# Editing a nanobody against a Pseudomonas Hpt domain-containing protein

Our target is an Hpt domain-containing protein from Pseudomonas: MKAPWVSGLERSAPDRPDAPGSFQLSAEDKRVLTHMFLETSHEDLQLLECALLGAQPGEVLHRVHRLHGAALTAGATPMLAELESFERVLREAAHIPTDSQERLIRLRQQLAQYQQR

Our starting nanobody, numbered sequentially along its chain, is: QVKLEESGGGLVQAGRSLRLSCAASEHLSSLKAMGWFRQAPGKERESVAVIYISDGAASYADSVKGRFTISRDNAKKTLYLQMNSLKPEDTAVYYCAAVQLGSTKWSSWGQGTQVTVSS

Predicted starting complex, target first:
Amino acid sequence: MKAPWVSGLERSAPDRPDAPGSFQLSAEDKRVLTHMFLETSHEDLQLLECALLGAQPGEVLHRVHRLHGAALTAGATPMLAELESFERVLREAAHIPTDSQERLIRLRQQLAQYQQR
Amino acid sequence: QVKLEESGGGLVQAGRSLRLSCAASEHLSSLKAMGWFRQAPGKERESVAVIYISDGAASYADSVKGRFTISRDNAKKTLYLQMNSLKPEDTAVYYCAAVQLGSTKWSSWGQGTQVTVSS
């Protein structure tokens, strides 16, 4: 049975660069995108914890979905695997999984490792 | 454990505003998060708003988004809930709560303040 709060969060086309006039990523462009990934992901992880503490399953799924898309774009492979698993469980569960805080701890560690690479 | 005391509740007409305060017994920087919860008669207690103390990141229940704002004032050791465009459905006892640094559990609770919204 699919959890009722997931009906509006079907997987959609990812947000891709929409600049058809540029097919090149300079080293500076990659550095800027990495910085944006780190900043937005730190913010989304804080908002994810707020949603977990508030027992707000729709907001939890929203934040996990955003992090999933960002990790995909950034090639953050350990985070991507964790986020794929977390999003799948959230879409199938009737409640926030009991291991969600442990998953959040792992995601924070994985982001920190990505930043150090 | 931090001690929490709510104030600012009362009787108010629908469409009006009310601001709740929660005084903490210690500096808020010792806390990870604070929140407002509410419980209407015959219903389970529900989360209203949560704020992360370090950077002010906040999350809201869908039923209050756009109407309620959670904030804190570190100097006054106080958490606030600004409640605008109040509806009779907002009638409840409102509780302030806190999570300690290093925890994931709501371990400190105020005694509650009644908010009654008349039509």

Every structure here is modelled, and every effect on binding comes from a calculation on the interface rather than from an experiment.

## CDR2 and its neighbors along the target helix

Round 1 is Y52R/A58V/W106V. In CDR2, the binder's Y52 lies against the target's Q46, E49 and C50 and hydrogen-bonds to E49, while A58 grazes target L47 and C50. In CDR3, W106 rests on target L53 and hydrogen-bonds to its backbone. With these edits, predicted binding comes out far weaker than for the starting design. The model cannot place the variant reliably. Losing two aromatic side chains is a plausible cause, but we cannot separate the edits, and we keep none.

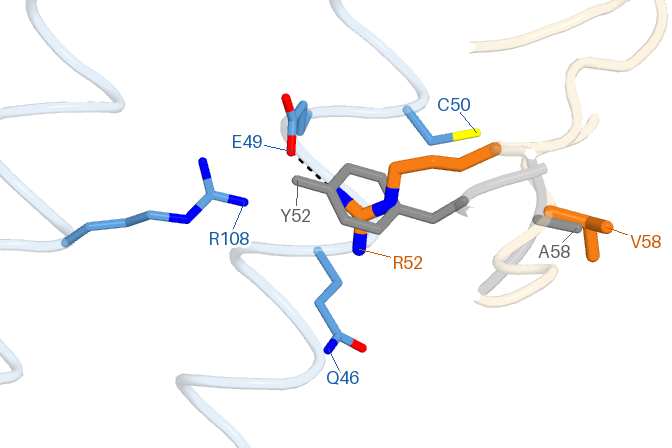
Y52R and A58V beside target Q46, E49 and C50, with old side chains in gray, new ones in orange and target residues in blue. Throughout, dashed lines are the polar contacts of just the one model drawn; the text goes by what most predictions agree on, which may be fewer bonds.

Round 2 is D55T, in CDR2, where the aspartate hydrogen-bonds to the target's Q46. According to the prediction, this edit makes the binder far better at holding the target. Threonine keeps the bond and also packs against Q46, although binder V50 loses touch with target L53. The likely advantage is a hydroxyl for bonding with a methyl beside it for packing. We carry T55 forward.

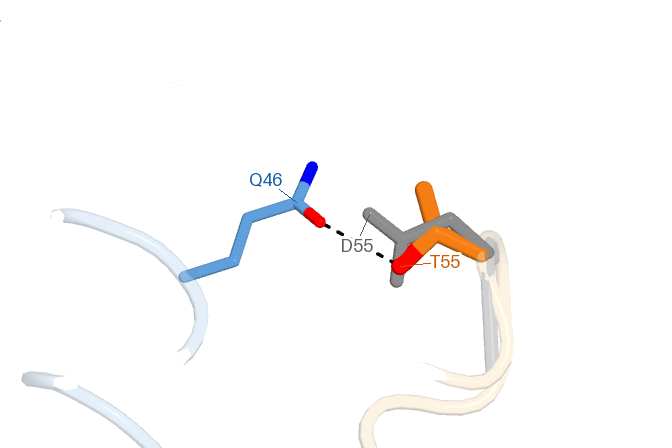
D55T beside target Q46.

Round 3 is A33R, in CDR1, where the alanine only brushes target L53. Taken on its own, the edit appears to disfavor predicted binding heavily. No dependable pose emerges. A long, charged side chain probably has too little room beside that leucine, so A33 stays.

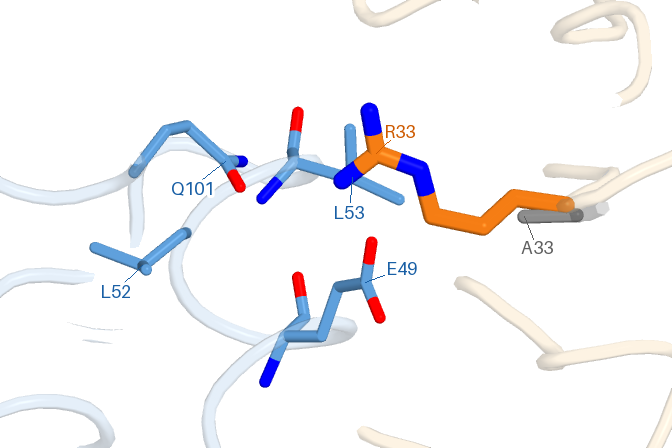
A33R, overlaid on the earlier design's pose, with target E49, L52, L53 and Q101.

Round 4 is V50L, at a CDR2 valine that sits against the target's C50. With V50L, modelled binding comes out far weaker than for the best design so far. The binder's placement becomes uncertain. Leucine is hydrophobic too, but it reaches farther and branches differently, which suggests that shape matters here. We keep valine.

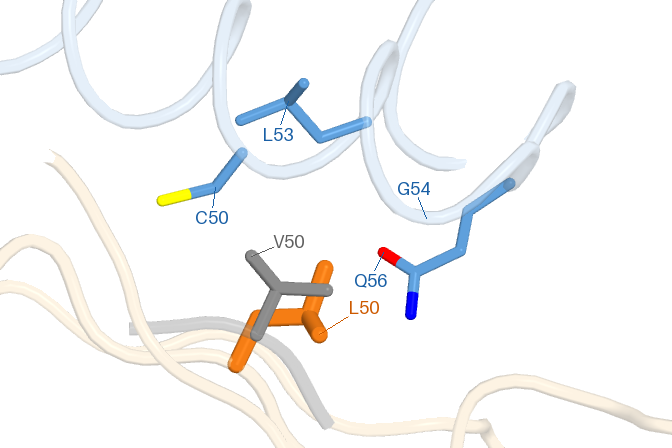
V50L with target C50, L53, G54 and Q56.

Round 5 is T55N, replacing the threonine that both bonds to and packs on target Q46. The prediction is that the binder becomes much worse at holding the target. Asparagine keeps the hydrogen bond but not the packing. Binder V50 regains target L53, while binder Y52, A57 and V99 lose their contacts with target Q46, L47 and L53, respectively. As with the original aspartate, the bond alone seems to be worth less than the bond plus close packing. T55 stays.

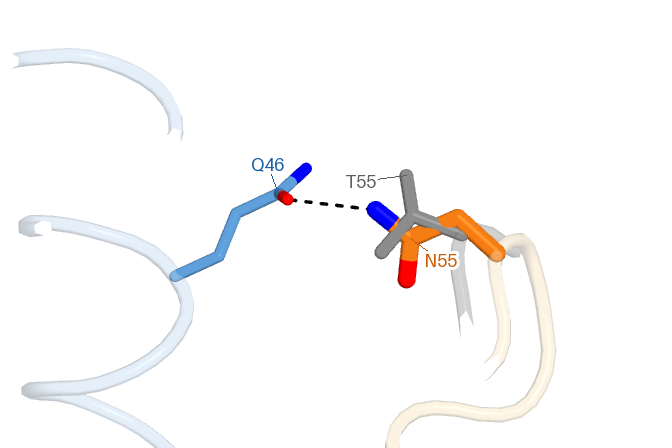
T55N beside target Q46.

Round 6 is I51F/S59G/T104S. In CDR2, I51 is in marginal contact with target C50, and S59 packs on C50 and hydrogen-bonds to target Q56. In CDR3, T104 leans on target Q101. Taken together, the edits appear strongly unfavorable to predicted binding. There is no trustworthy pose to inspect. Trimming two contacting residues could be responsible, as could the added ring, and we drop the whole set.

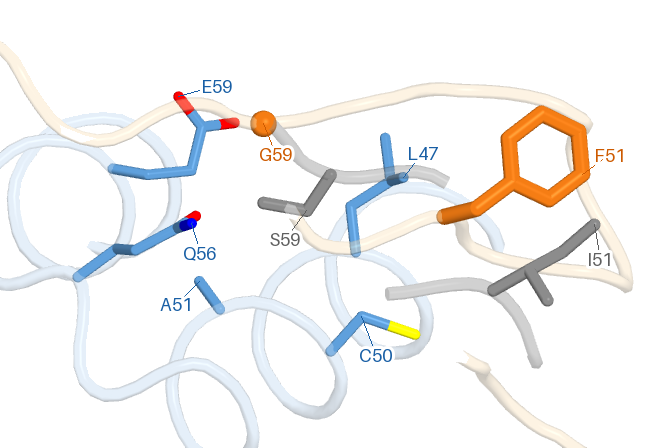
S59G and I51F with target L47, C50, A51, Q56 and E59.

## Binder position 52 and the Q46, E49 and C50 patch

Round 7 is Y52F/A57R/V99A. Binder Y52 covers this target patch and bonds to E49, A57 in CDR2 touches target L47, and V99 in CDR3 touches target L53. With this trio, computed binding comes out far below that of the best design so far. The model finds no convincing arrangement, so we cannot tell whether the missing hydroxyl, the bulky arginine or the smaller residue at 99 matters most. None is kept.

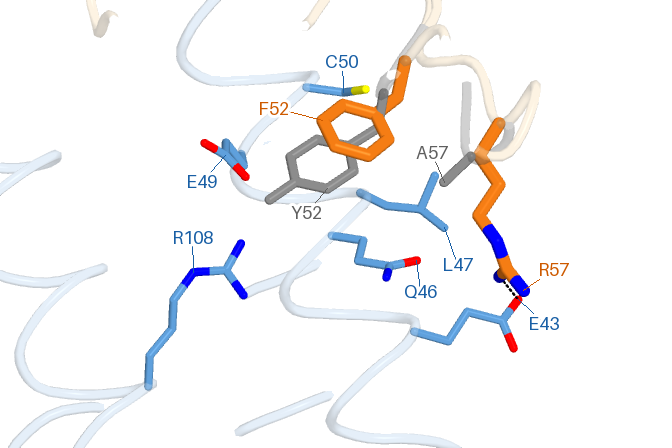
A57R and Y52F with target E43, Q46, L47, E49 and C50.

Round 8 changes that same tyrosine alone, with Y52P. According to the prediction, proline leaves the binder far less able to hold the target. Again the pose is unresolved. Proline likely cannot reach across the patch, and its constrained backbone may distort CDR2. We set it aside.

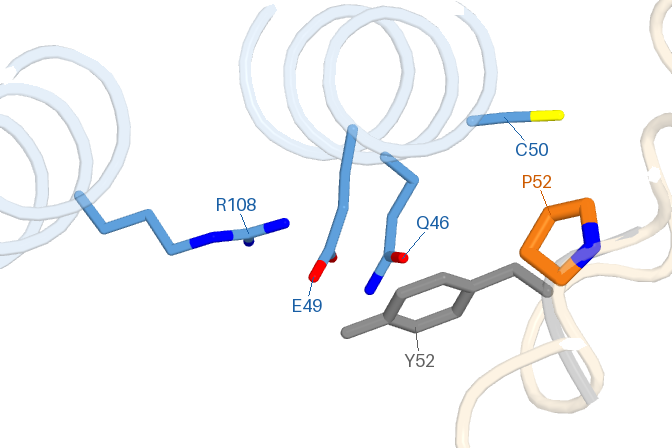
Y52P facing target Q46, E49 and C50.

Round 9 is Y52E, once more replacing the ring and its bond to target E49. By itself, the edit appears to cut predicted binding sharply. This time we can see a likely reason: the new glutamate sits close to E49, negative charge against negative charge. Binder T55 also loses its bond to target Q46, and binder A57 and V99 come away from target L47 and L53. The edit is dropped.

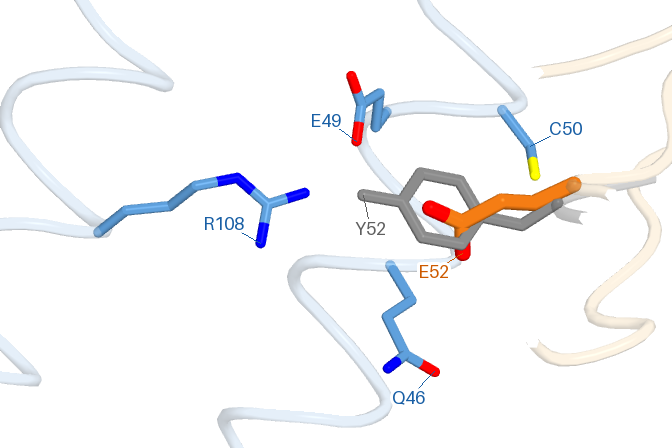
Y52E facing target Q46, E49 and C50.

Round 10 is Y52L, so the tyrosine spanning the patch gives way to an aliphatic side chain. With Y52L, predicted binding comes out stronger than for the best design so far. Leucine still packs on target Q46, E49 and C50, without the hydrogen bond. Binder A57 shifts from target L47 to Q46, V99 leaves target L53, and binder K32 stops packing on E49 but keeps a salt bridge to it. The lost contacts make the gain hard to explain fully. We can infer that a well-fitting, uncharged side chain matters more here than tyrosine's bond. We carry L52 forward with T55.

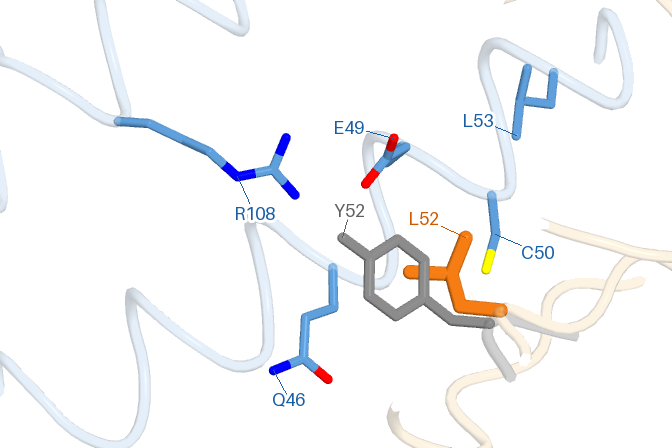
Y52L with target Q46, E49, C50 and L53.

## CDR3 at L53 and Q101, and the nearby CDR2 contacts

Round 11 is L52F/S59N/W106D. Binder L52 covers the patch we just discussed, S59 contacts target C50 and Q56, and W106 holds target L53 by packing and a backbone hydrogen bond. The model predicts that these edits make the binder far worse at holding the target. It gives no reliable pose. Putting a charge beside a leucine is a reasonable suspect, though the other edits may contribute. We keep none.

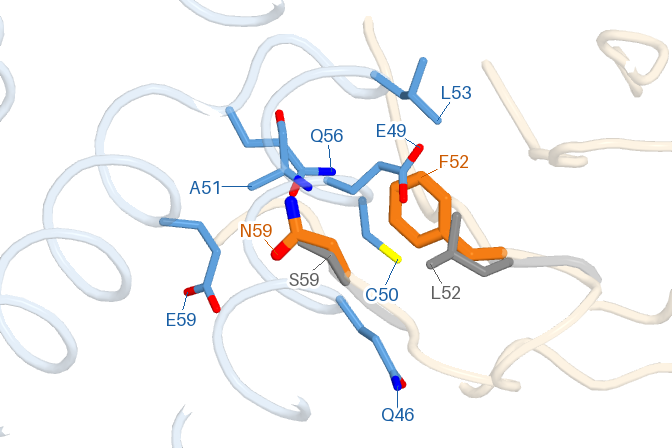
L52F and S59N, overlaid on the earlier design's pose, with target Q46, E49, C50, Q56 and E59.

Round 12 is K32L/A58T/W106F. In CDR1, K32 forms the salt bridge with target E49. Binder A58 lightly touches target L47 and C50, and W106 still bonds to and packs on L53. As a group, the edits appear to disfavor modelled binding by a wide margin. L32 hardly reaches E49, and T58 stays peripheral. F106 packs on L53 but has no ring NH to donate a bond. Binder V50 also loses target C50, and S59 loses its bond to Q56. The missing polar interactions probably add up, though we cannot apportion the cost. The set is dropped.

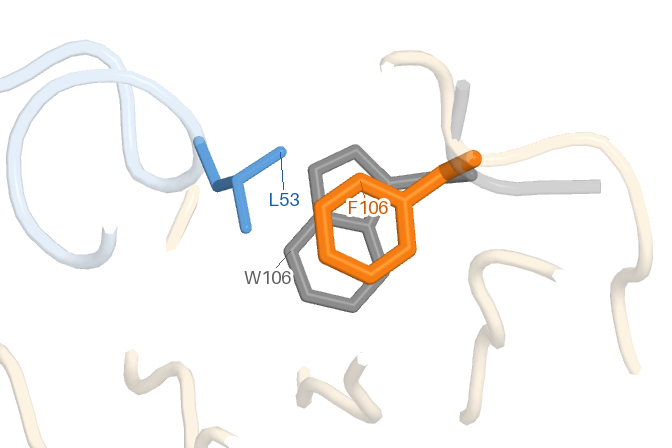
W106F beside target L53.

Round 13 is A57W, at the CDR2 alanine that now touches target Q46. With A57W, binding is predicted to be weaker than for the best design so far. Yet the tryptophan packs on target E43, Q46 and L47, so the contacts do not explain the decline. Perhaps the large ring fits awkwardly. A57 stays.

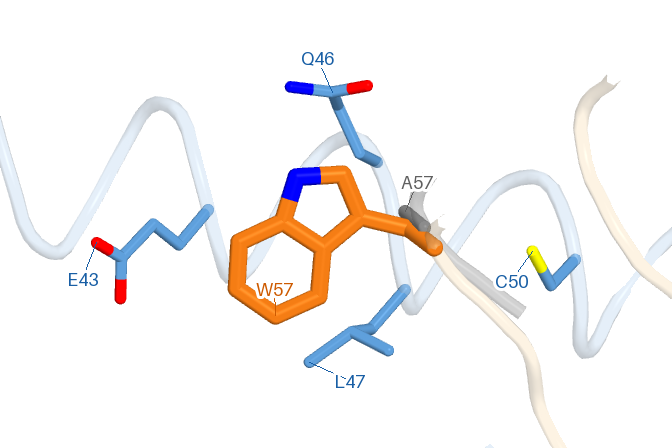
A57W with target E43, Q46, L47 and C50.

Round 14 is T104I, at the CDR3 threonine resting on target Q101. According to the prediction, the binder is no better or worse at holding the target. Isoleucine packs on Q101 as well, while binder A57 loses its contact with Q46. Either branched side chain seems adequate, with no apparent need for the hydroxyl. We stay with T104.

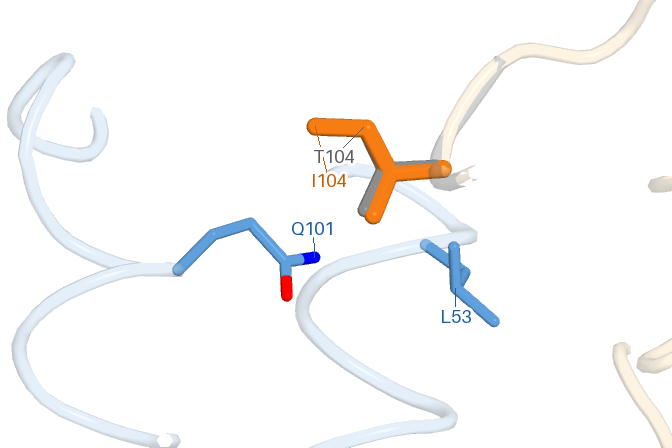
T104I with target L53 and Q101.

Round 15 is V50D, at the valine that in this design lies against target C50 and L53. Taken alone, the edit appears very damaging to predicted binding. The model cannot settle on a pose. Burying a carboxylate against these nonpolar residues is likely costly. Together with V50L, this suggests the position needs to be both compact and hydrophobic, and we keep valine.

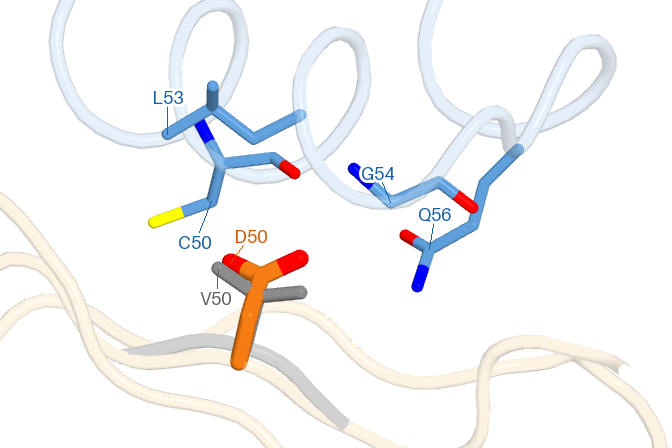
V50D, overlaid on the earlier design's pose, with target C50, L53, G54 and Q56.

Round 16 is W106L, changing only the tryptophan that packs on target L53 and bonds to its backbone. With W106L, computed binding comes out far weaker than for the best design so far. Leucine makes only glancing contact with L53. In the binder's framework, F37 gains packing on target G54 and S47 on target Q56, evidently without making up the loss. Tryptophan's reach and its hydrogen-bond donor probably both matter, which also fits the sets containing valine, aspartate or phenylalanine here. W106 stays.

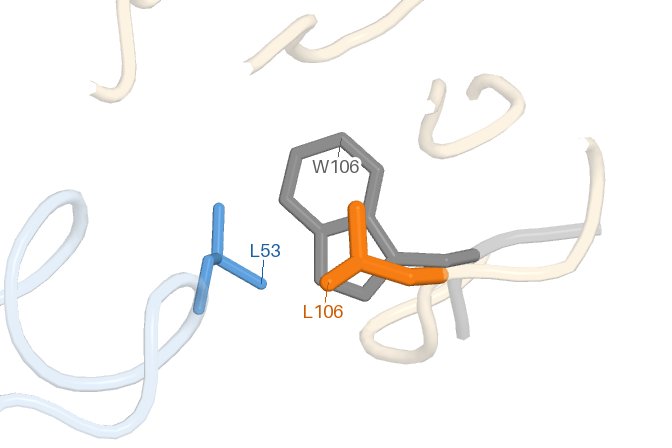
W106L beside target L53.

## CDR2 from Q46 to E59

Round 17 is T55D/A57S/S59V. Binder T55 bonds to and packs on target Q46, A57 also touches Q46, and S59 packs on target C50 and bonds to Q56. According to the prediction, these edits make the binder better at holding the target. V59 gives up serine's bond but packs on target L47, C50 and E59. S57 only skims target Q46, L47 and C50, and binder S47 gains a backbone hydrogen bond with target Q56.

Notice that D55 now packs on Q46 as well as bonding to it, which it did not do at the start. Its fit seems to depend on its neighbors. The broader packing at 59 is a plausible source of the gain, but no variant isolates it. We carry all three edits forward.

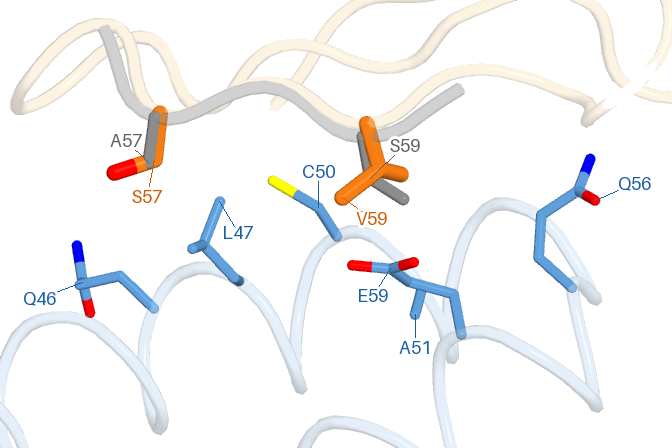
S59V and A57S with target Q46, L47, C50, A51, Q56 and E59.

## What this target wants

The best design overall differs from the start by Y52L/A57S/S59V, with position 55 back at aspartate. It has a confidently modelled interface and is predicted to bind far better than the starting nanobody.

Its sequence is: QVKLEESGGGLVQAGRSLRLSCAASEHLSSLKAMGWFRQAPGKERESVAVILISDGSAVYADSVKGRFTISRDNAKKTLYLQMNSLKPEDTAVYYCAAVQLGSTKWSSWGQGTQVTVSS

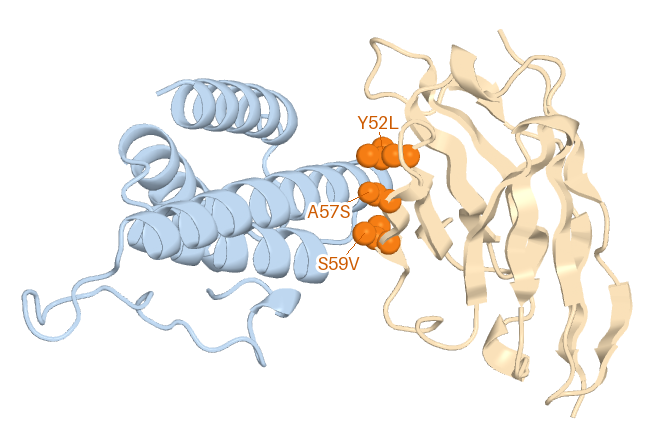
The whole final complex, with the target in pale blue, the binder in pale orange and side chains that differ from the start as orange spheres.

The predictions favor a binder that covers the helical surface around target C50 with modestly sized hydrophobic side chains: valine at binder 50, leucine at 52 and, in the combination tested, valine at 59. At target Q46, they favor a residue at binder 55 that both bonds and packs, as threonine does, or aspartate with suitable neighbors. At target L53, they favor tryptophan at binder 106, while Q101 accepts either threonine or isoleucine at binder 104.

Around that core, the favored design retains salt bridges from binder K32 to target E49 and from framework K65 to target E59, along with bonds from binder S47 to the target's G54 and Q56 region. None of these is tested in isolation.

The predictions argue against acidic residues at binder 50 or 52, leucine at 50, proline at 52, asparagine at 55, arginine at 33, tryptophan at 57 and a smaller side chain at 106. On this surface, they appear to reward close fit more than added bulk.